Interviewer: The starting design is a 71-residue minibinder against a SnoaL-like domain-containing protein.

Target: MSNLETAKAMIAAYNAQDVDTYVSYMTDDACEANYRGDVVREGKEGTRSGLAAAFARWPQNHAEIKDAQQVGTYVLMREHVTRGPATDGSPLVEPFDVVAVYSFEGDKCSRVEFIR

Starting binder: EEELEELLEALEESGSASESIRELVAQFKGAIKFLKALAKMGFDKEDVRDLFEDIAEDFREALKELLEEEQ

Folding the sequences together gives this model.
Amino acid sequence: MSNLETAKAMIAAYNAQDVDTYVSYMTDDACEANYRGDVVREGKEGTRSGLAAAFARWPQNHAEIKDAQQVGTYVLMREHVTRGPATDGSPLVEPFDVVAVYSFEGDKCSRVEFIR
Amino acid sequence: EEELEELLEALEESGSASESIRELVAQFKGAIKFLKALAKMGFDKEDVRDLFEDIAEDFREALKELLEEEQ
């Protein structure tokens, strides 16, 4: 599979709330972070637990691919995110766009970075 | 930015460029288009610029490696 197809499969797994499939595409020490900023989820296991918690909080969470581009070891995704109602009674989050930058080492994703 | 586009055109006009080089160039052209669209949408401009620089550096390194392999 190309890196573009892998990133699409990761988003499909995310939308299915299939944490195990999502992290199966990642390196063990992969992390998710704000672009050039703070790490949000550290390592494959940090990503697994963080996403599981996010899906429990927002069971209708969805990311729609609006634009995608593979270039070198990167896949660039512009995603439109809708959270839906939270299970903890917190206010409804307004839908938002984010750019997710997927970095690959071989056929595995080693980093996902977010730009708003 | 315009300098990279000129380099990309010169590489494509080379009749001897390999399929790997042509694909790398096409990917980089696509990335430029993606980033130009972001600049119109209100994303953080410093982050978009920094992302372009990261992608351009990766492209230059990948191109260098491909050119060395074809010699």
């Amino acid at each position: 599979m190309s890196n573009l197809e892998t990133a699409k499969a990761m988003i499909a797994a995310y939308n299915a709330q299939d944490v195990d499939t999502y992290v199966s595409y990642m390196t063990d020490d992969a992390c998710e972070a704000n672009y050039r900023g703070d790490v949000v989820r550290e390592g494959k296991e940090g990503t697994r637990s963080g996403l599981a918690a996010a899906f429990a909080r927002w069971p209708q969470n969805h990311a729609e691919i609006k634009d995608a581009q593979q270039v070198g070891t990167y896949v660039l995704m512009r995603e439109h995110v809708t959270r839906g109602p939270a299970t903890d009674g917190s206010p409804l989050v307004e839908p938002f766009d984010v750019v997710a930058v997927y970095s690959f080492e071989g056929d595995k994703c080693s980093r996902v970075e977010f730009i708003r | 930015e315009e300098e990279l586009e000129e380099l990309l055109e010169a590489l494509e006009e080379s009749g001897s460029a390999s399929e790997s080089i042509r694909e790398l160039v096409a990917q980089f052209k696509g990335a430029i288009k993606f980033l130009k669209a972001l600049a119109k949408m209100g994303f953080d401009k410093e982050d978009v610029r920094d992302l372009f620089e990261d992608i351009a550096e990766d492209f230059r390194e990948a191109l260098k490696e491909l050119l060395e392999e074809e010699q």

How does it sit?

Designer: Its second and third helices lie across the target's strands and nearby loops. Binder F34 covers target D67 to Q69, L76 to R78 and V99, while F43, in the loop between the helices, rests against target R78, D97 to V99, I115 and R116. Binder Q27 hydrogen-bonds to target Q69 and G72, and D50 and D54 form salt bridges with target R36. All structures and outcomes here are computed, with nothing measured in a lab.

Interviewer: What does the first round, Q27F/F34L, do?

Designer: Predicted affinity falls sharply, and the binder has no reliable placement. Phenylalanine cannot make Q27's side-chain hydrogen bond, and leucine is smaller than F34, but this round cannot separate the substitutions.

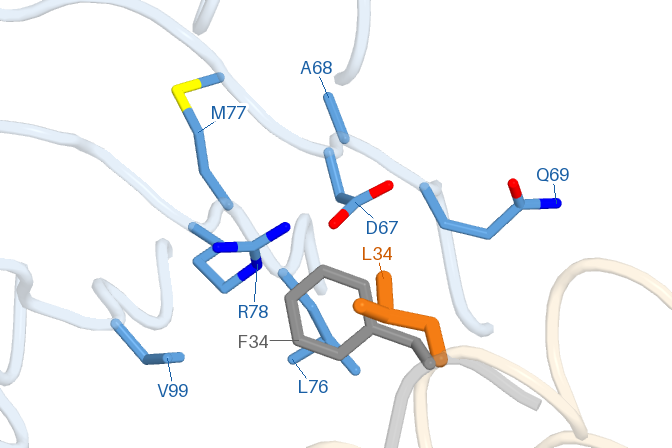
F34L near target D67 to Q69, L76 to R78 and V99, with the old side chain gray, the new one orange and target residues blue. The close-ups each come from a single predicted structure, whose polar contacts are dashed; the text counts only contacts that most of the models share.

Interviewer: And F34A/F43M/D47E?

Designer: Again predicted affinity falls steeply, leaving the placement uncertain. Removing both aromatic rings plausibly costs much buried surface, though D47, beside target Y35 and I115, changes too.

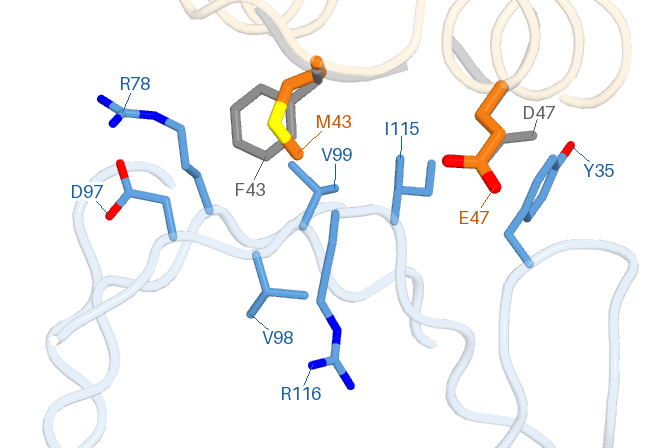
F43M and D47E with target Y35, R78, D97 to V99, I115 and R116.

Interviewer: What about D44N/D50N/I55V?

Designer: Predicted affinity rises, making this the best design so far. N44 keeps the backbone hydrogen bond with target R116. N50 trades the salt bridge to target R36 for a hydrogen bond and lies closer against target Y35. The smaller V55 keeps target V71 and Y74 but loses L76, and binder D58 gains a hydrogen bond to target T73. No single substitution can take the credit.

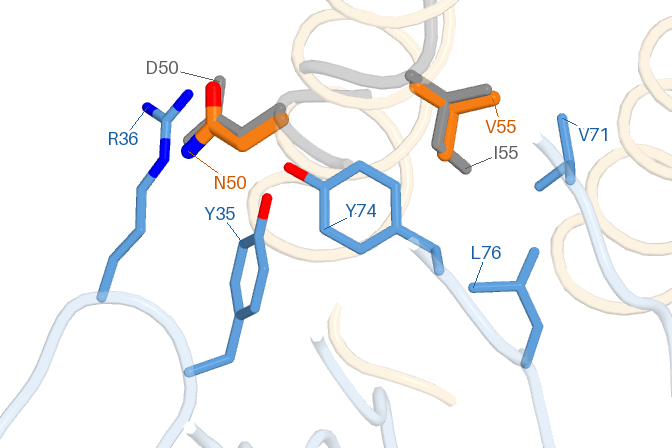
D50N and I55V with target Y35, R36, V71, Y74 and L76.

Interviewer: Building on that, A31K/V55L?

Designer: There is a large fall in predicted affinity. Both residues still meet target V71, but L55 exchanges target Y74 for L76, and binder Q27 loses its hold on target Q69 to V71. Extra bulk or charge beside that valine may displace the helix.

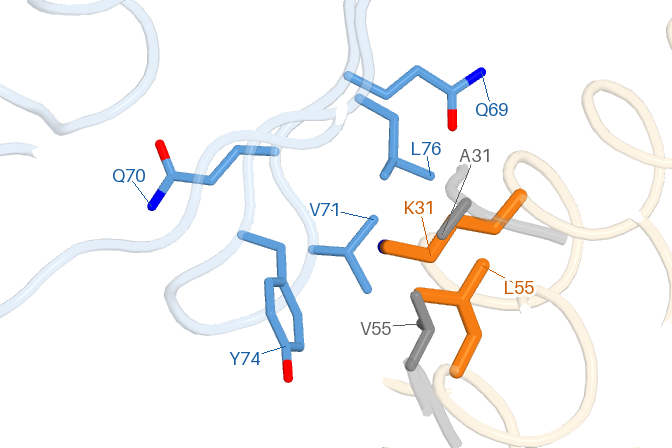
V55L and A31K with target Q69 to V71, Y74 and L76.

Interviewer: What does A62I do?

Designer: It raises predicted affinity and is carried forward. Alanine makes no lasting contact, whereas isoleucine reaches target G72, and binder F28 now meets target V71. Glycine leaves its backbone exposed, so a larger nonpolar neighbour probably extends the interface over it.

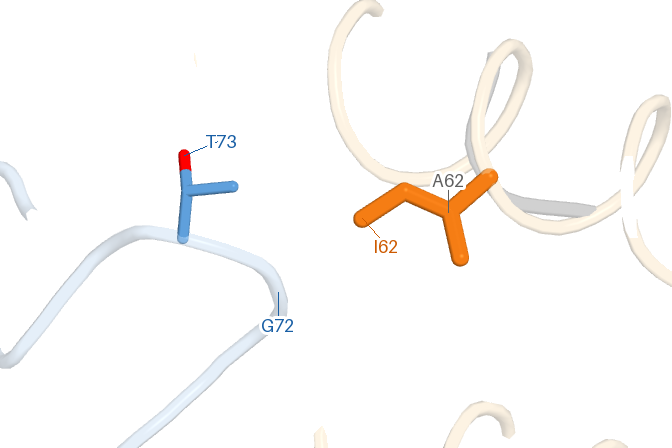
A62I beside target G72 and T73.

Interviewer: And M41Q?

Designer: Predicted affinity holds level, so M41 stays. Glutamine lies along target R78 as methionine does, and its amide adds a hydrogen bond. That bond may only repay the cost of shedding water.

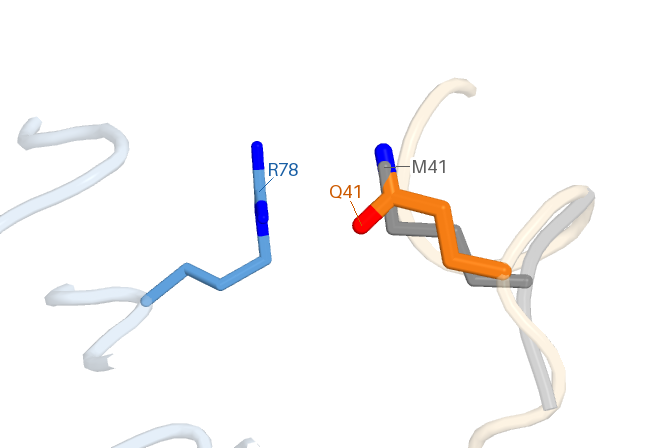
M41Q beside target R78.

Interviewer: How does D47P/D58E fare?

Designer: Predicted affinity hardly moves. E58 retains the hydrogen bonds to target T73, while P47 keeps target I115 but loses Y35. Binder N50 and L51 lose their backbone hydrogen bonds to that tyrosine and F28 leaves target V71, perhaps offset by a new salt bridge from binder E53 to target R36.

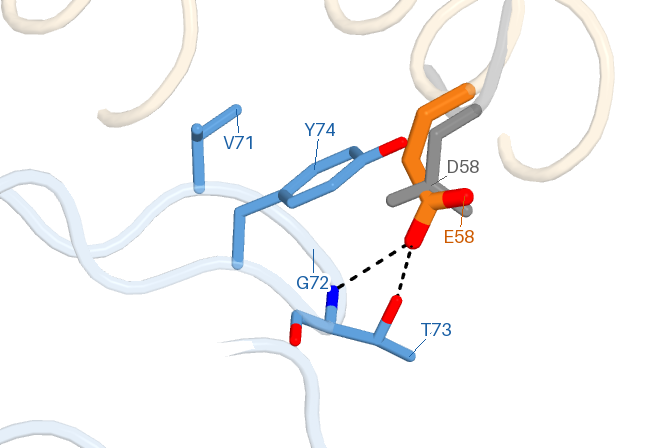
D58E with target V71 to Y74.

Interviewer: Next, Q27Y/D47F/D58S?

Designer: Predicted affinity falls a long way. F47 preserves the contacts with target Y35 and I115, but Y27 merely grazes target Q70, and the short S58 only brushes the target's V71 to Y74 turn. Losing the hydrogen bonds on both sides of that turn is a likely cause.

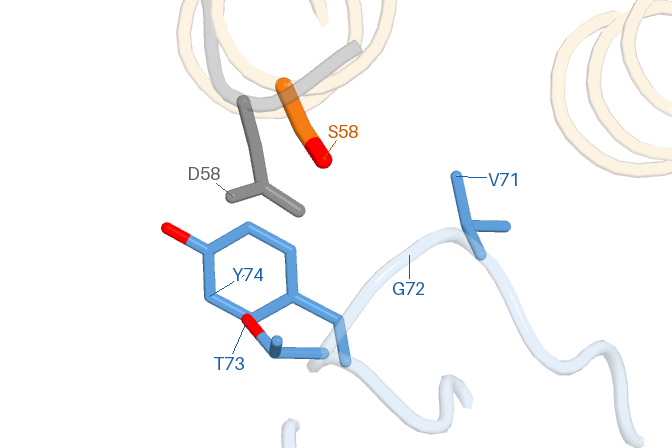
D58S with target V71 to Y74.

Interviewer: What about E61R?

Designer: The charge reversal leaves predicted affinity much as it is. Glutamate has no regular partner, and arginine only skims target T73.

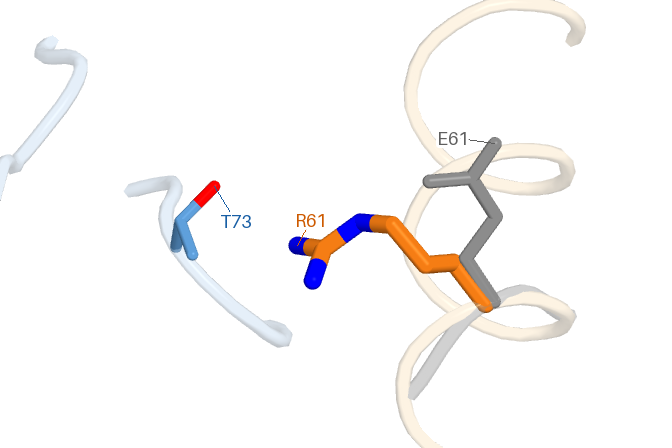
E61R near target T73.

Interviewer: And D54E?

Designer: Predicted affinity is about the same. The longer acid still hydrogen-bonds to target Y35 and rests against it, but loses the salt bridge with target R36 and approaches the like charge of target E113. That salt bridge appears dispensable here.

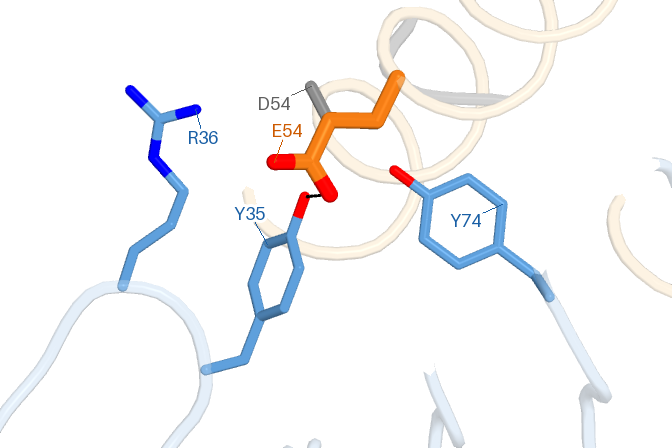
D54E with target Y35, R36 and Y74.

Interviewer: What comes of F28L/M41R/D47N?

Designer: A steep fall in predicted affinity. N47 keeps aspartate's contacts, but L28 loses target V71, R41 puts a positive charge beside target R78, and binder Q27 loses its backbone hydrogen bond to target Q69. Repulsion between the arginines is plausible, though not isolated.

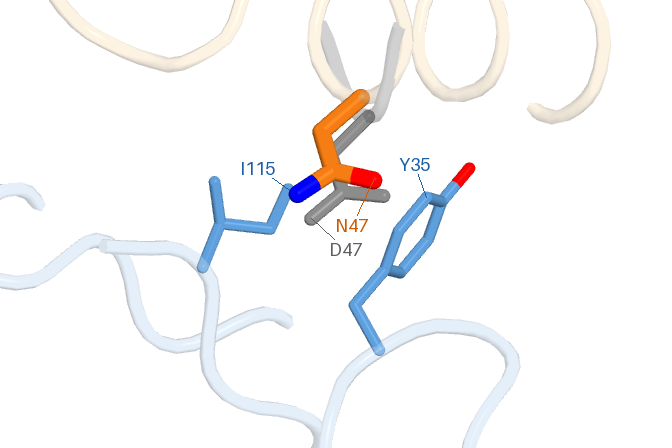
D47N with target Y35 and I115.

Interviewer: And F28M/M41Q?

Designer: Predicted affinity rises, and this pair joins the best design so far. Q41 hydrogen-bonds to target R78, while M28 touches target V71 more lightly than phenylalanine. Since M41Q alone is neutral, the gain seems to need F28M, by itself or in combination. The contacts don't explain why.

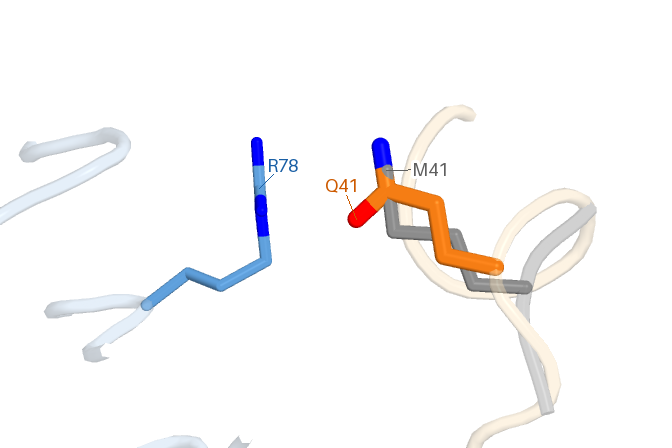
M41Q beside target R78.

Interviewer: From there, N50S?

Designer: Predicted affinity stays put. Serine reproduces asparagine's contacts with target Y35 and R36, including the hydrogen bond to the arginine, so a small neutral polar group seems sufficient.

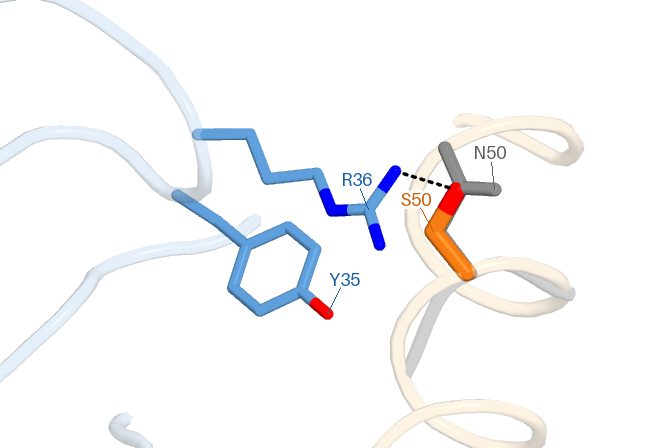
N50S with target Y35 and R36.

Interviewer: What does S14D/R60M do?

Designer: Neither a rise nor a fall in predicted affinity stands out. Both positions are off the interface before and after.

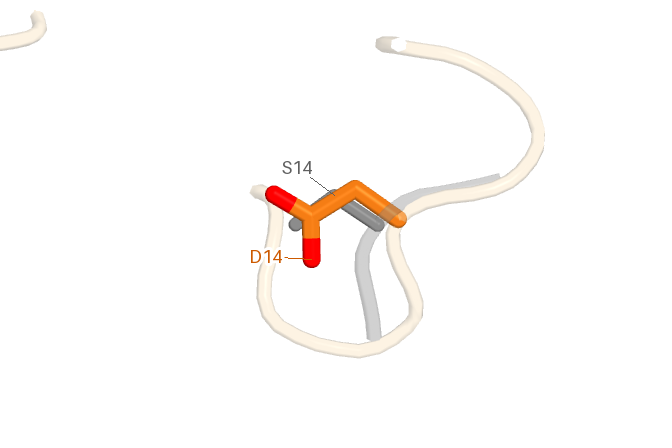
S14D, with no target residue near enough to draw.

Interviewer: And E19P/E61R?

Designer: Predicted affinity is essentially unchanged. Position 19 stays clear of the target with either residue, and R61 again just grazes target T73.

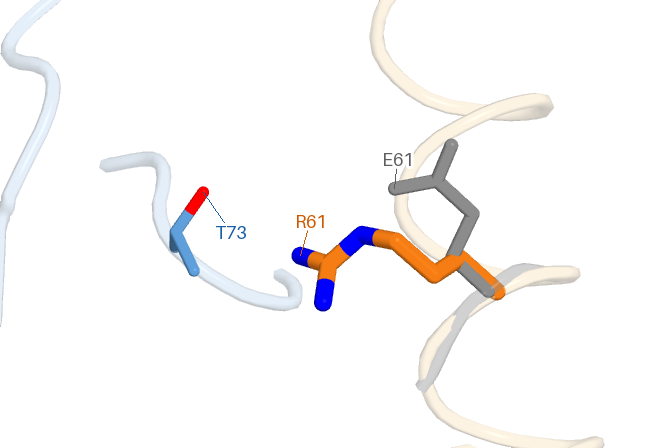
E61R near target T73.

Interviewer: How about I62L?

Designer: It makes little difference to predicted affinity. Leucine covers target G72 as isoleucine does, although binder F34 slips off target V99. Nonpolar bulk seems to matter more at 62 than branching.

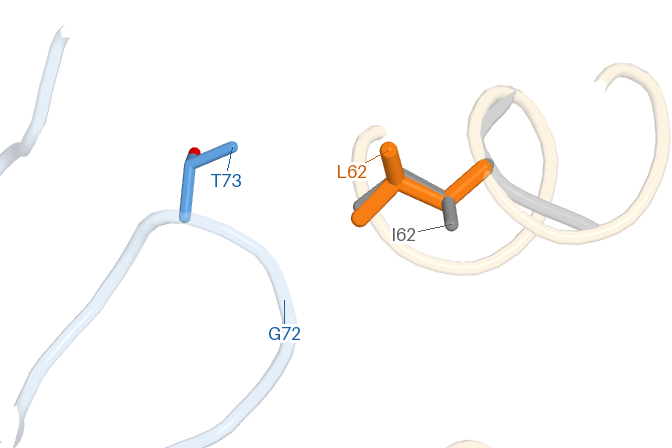
I62L beside target G72 and T73.

Interviewer: And F43D?

Designer: Predicted affinity falls. Aspartate keeps none of the ring's contacts, and the hydrogen bonds from binder Q41 to target R78 and binder N44 to target R116 disappear too. A short acid is apparently a poor cover for target V98, V99 and I115, even with arginines nearby.

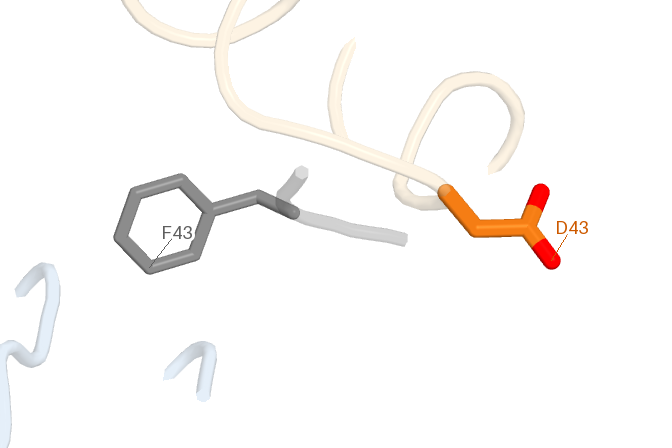
F43D, with the old binder laid onto the new pose and no target residue near enough to draw.

Interviewer: What does F34L do alone?

Designer: Predicted affinity remains about level. Leucine covers a smaller patch, target D67, A68 and L76, but binder L35 now reaches target L76 and binder L38 reaches target R78, possibly compensating. This casts suspicion on Q27F in the first round, although the surrounding design differs.

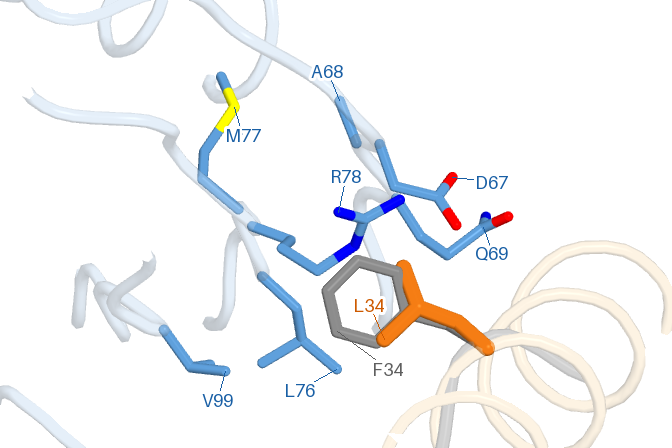
F34L with target D67 to Q69, L76 to R78 and V99.

Interviewer: And L38I/D47Q?

Designer: There is no clear shift in predicted affinity. I38 still meets target V99. Q47 adds a hydrogen bond to the backbone of target Y35, while binder N50 and L51 lose their backbone bonds to that residue, so the effects may cancel.

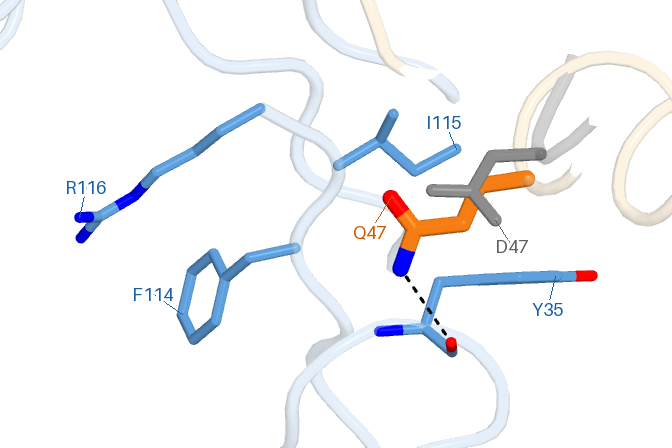
D47Q with target Y35 and F114 to R116.

Interviewer: Which design is best overall?

Designer: The one carrying F28M/M41Q/D44N/D50N/I55V/A62I. Its predicted affinity is far above the start's, and its interface is confidently modelled.

Final binder: EEELEELLEALEESGSASESIRELVAQMKGAIKFLKALAKQGFNKEDVRNLFEDVAEDFREILKELLEEEQ

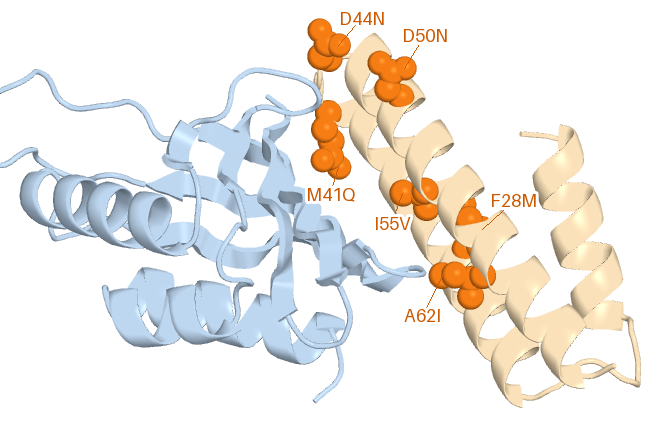
The final complex, with the target pale blue, the binder pale orange and side chains that differ from the start as orange spheres.

Interviewer: So what does this target want from a binder?

Designer: The predictions favor nonpolar cover for its strands: phenylalanine at binder 43, phenylalanine or leucine at 34, leucine or isoleucine at 38, and L51 against target Y35, L76, V101 and I115. Around target V71 they favor the compact A31 and V55, with M28 nearby and isoleucine or leucine at 62 over target G72.

At the edges they favor hydrogen bonds: binder Q27 to target G72, an acid at 58 to target T73, Q41 to target R78, the backbone at 44 to target R116, asparagine or serine at 50 to target R36, and an acid at 54 to target Y35. Binder positions 47 and 61 look tolerant.

The clearest thing to avoid is aspartate at 43. Aromatics at 27, alanine at 34, added bulk at 31 and 55, arginine at 41 and serine at 58 are also suspect, though each appears only alongside other substitutions when predicted affinity falls.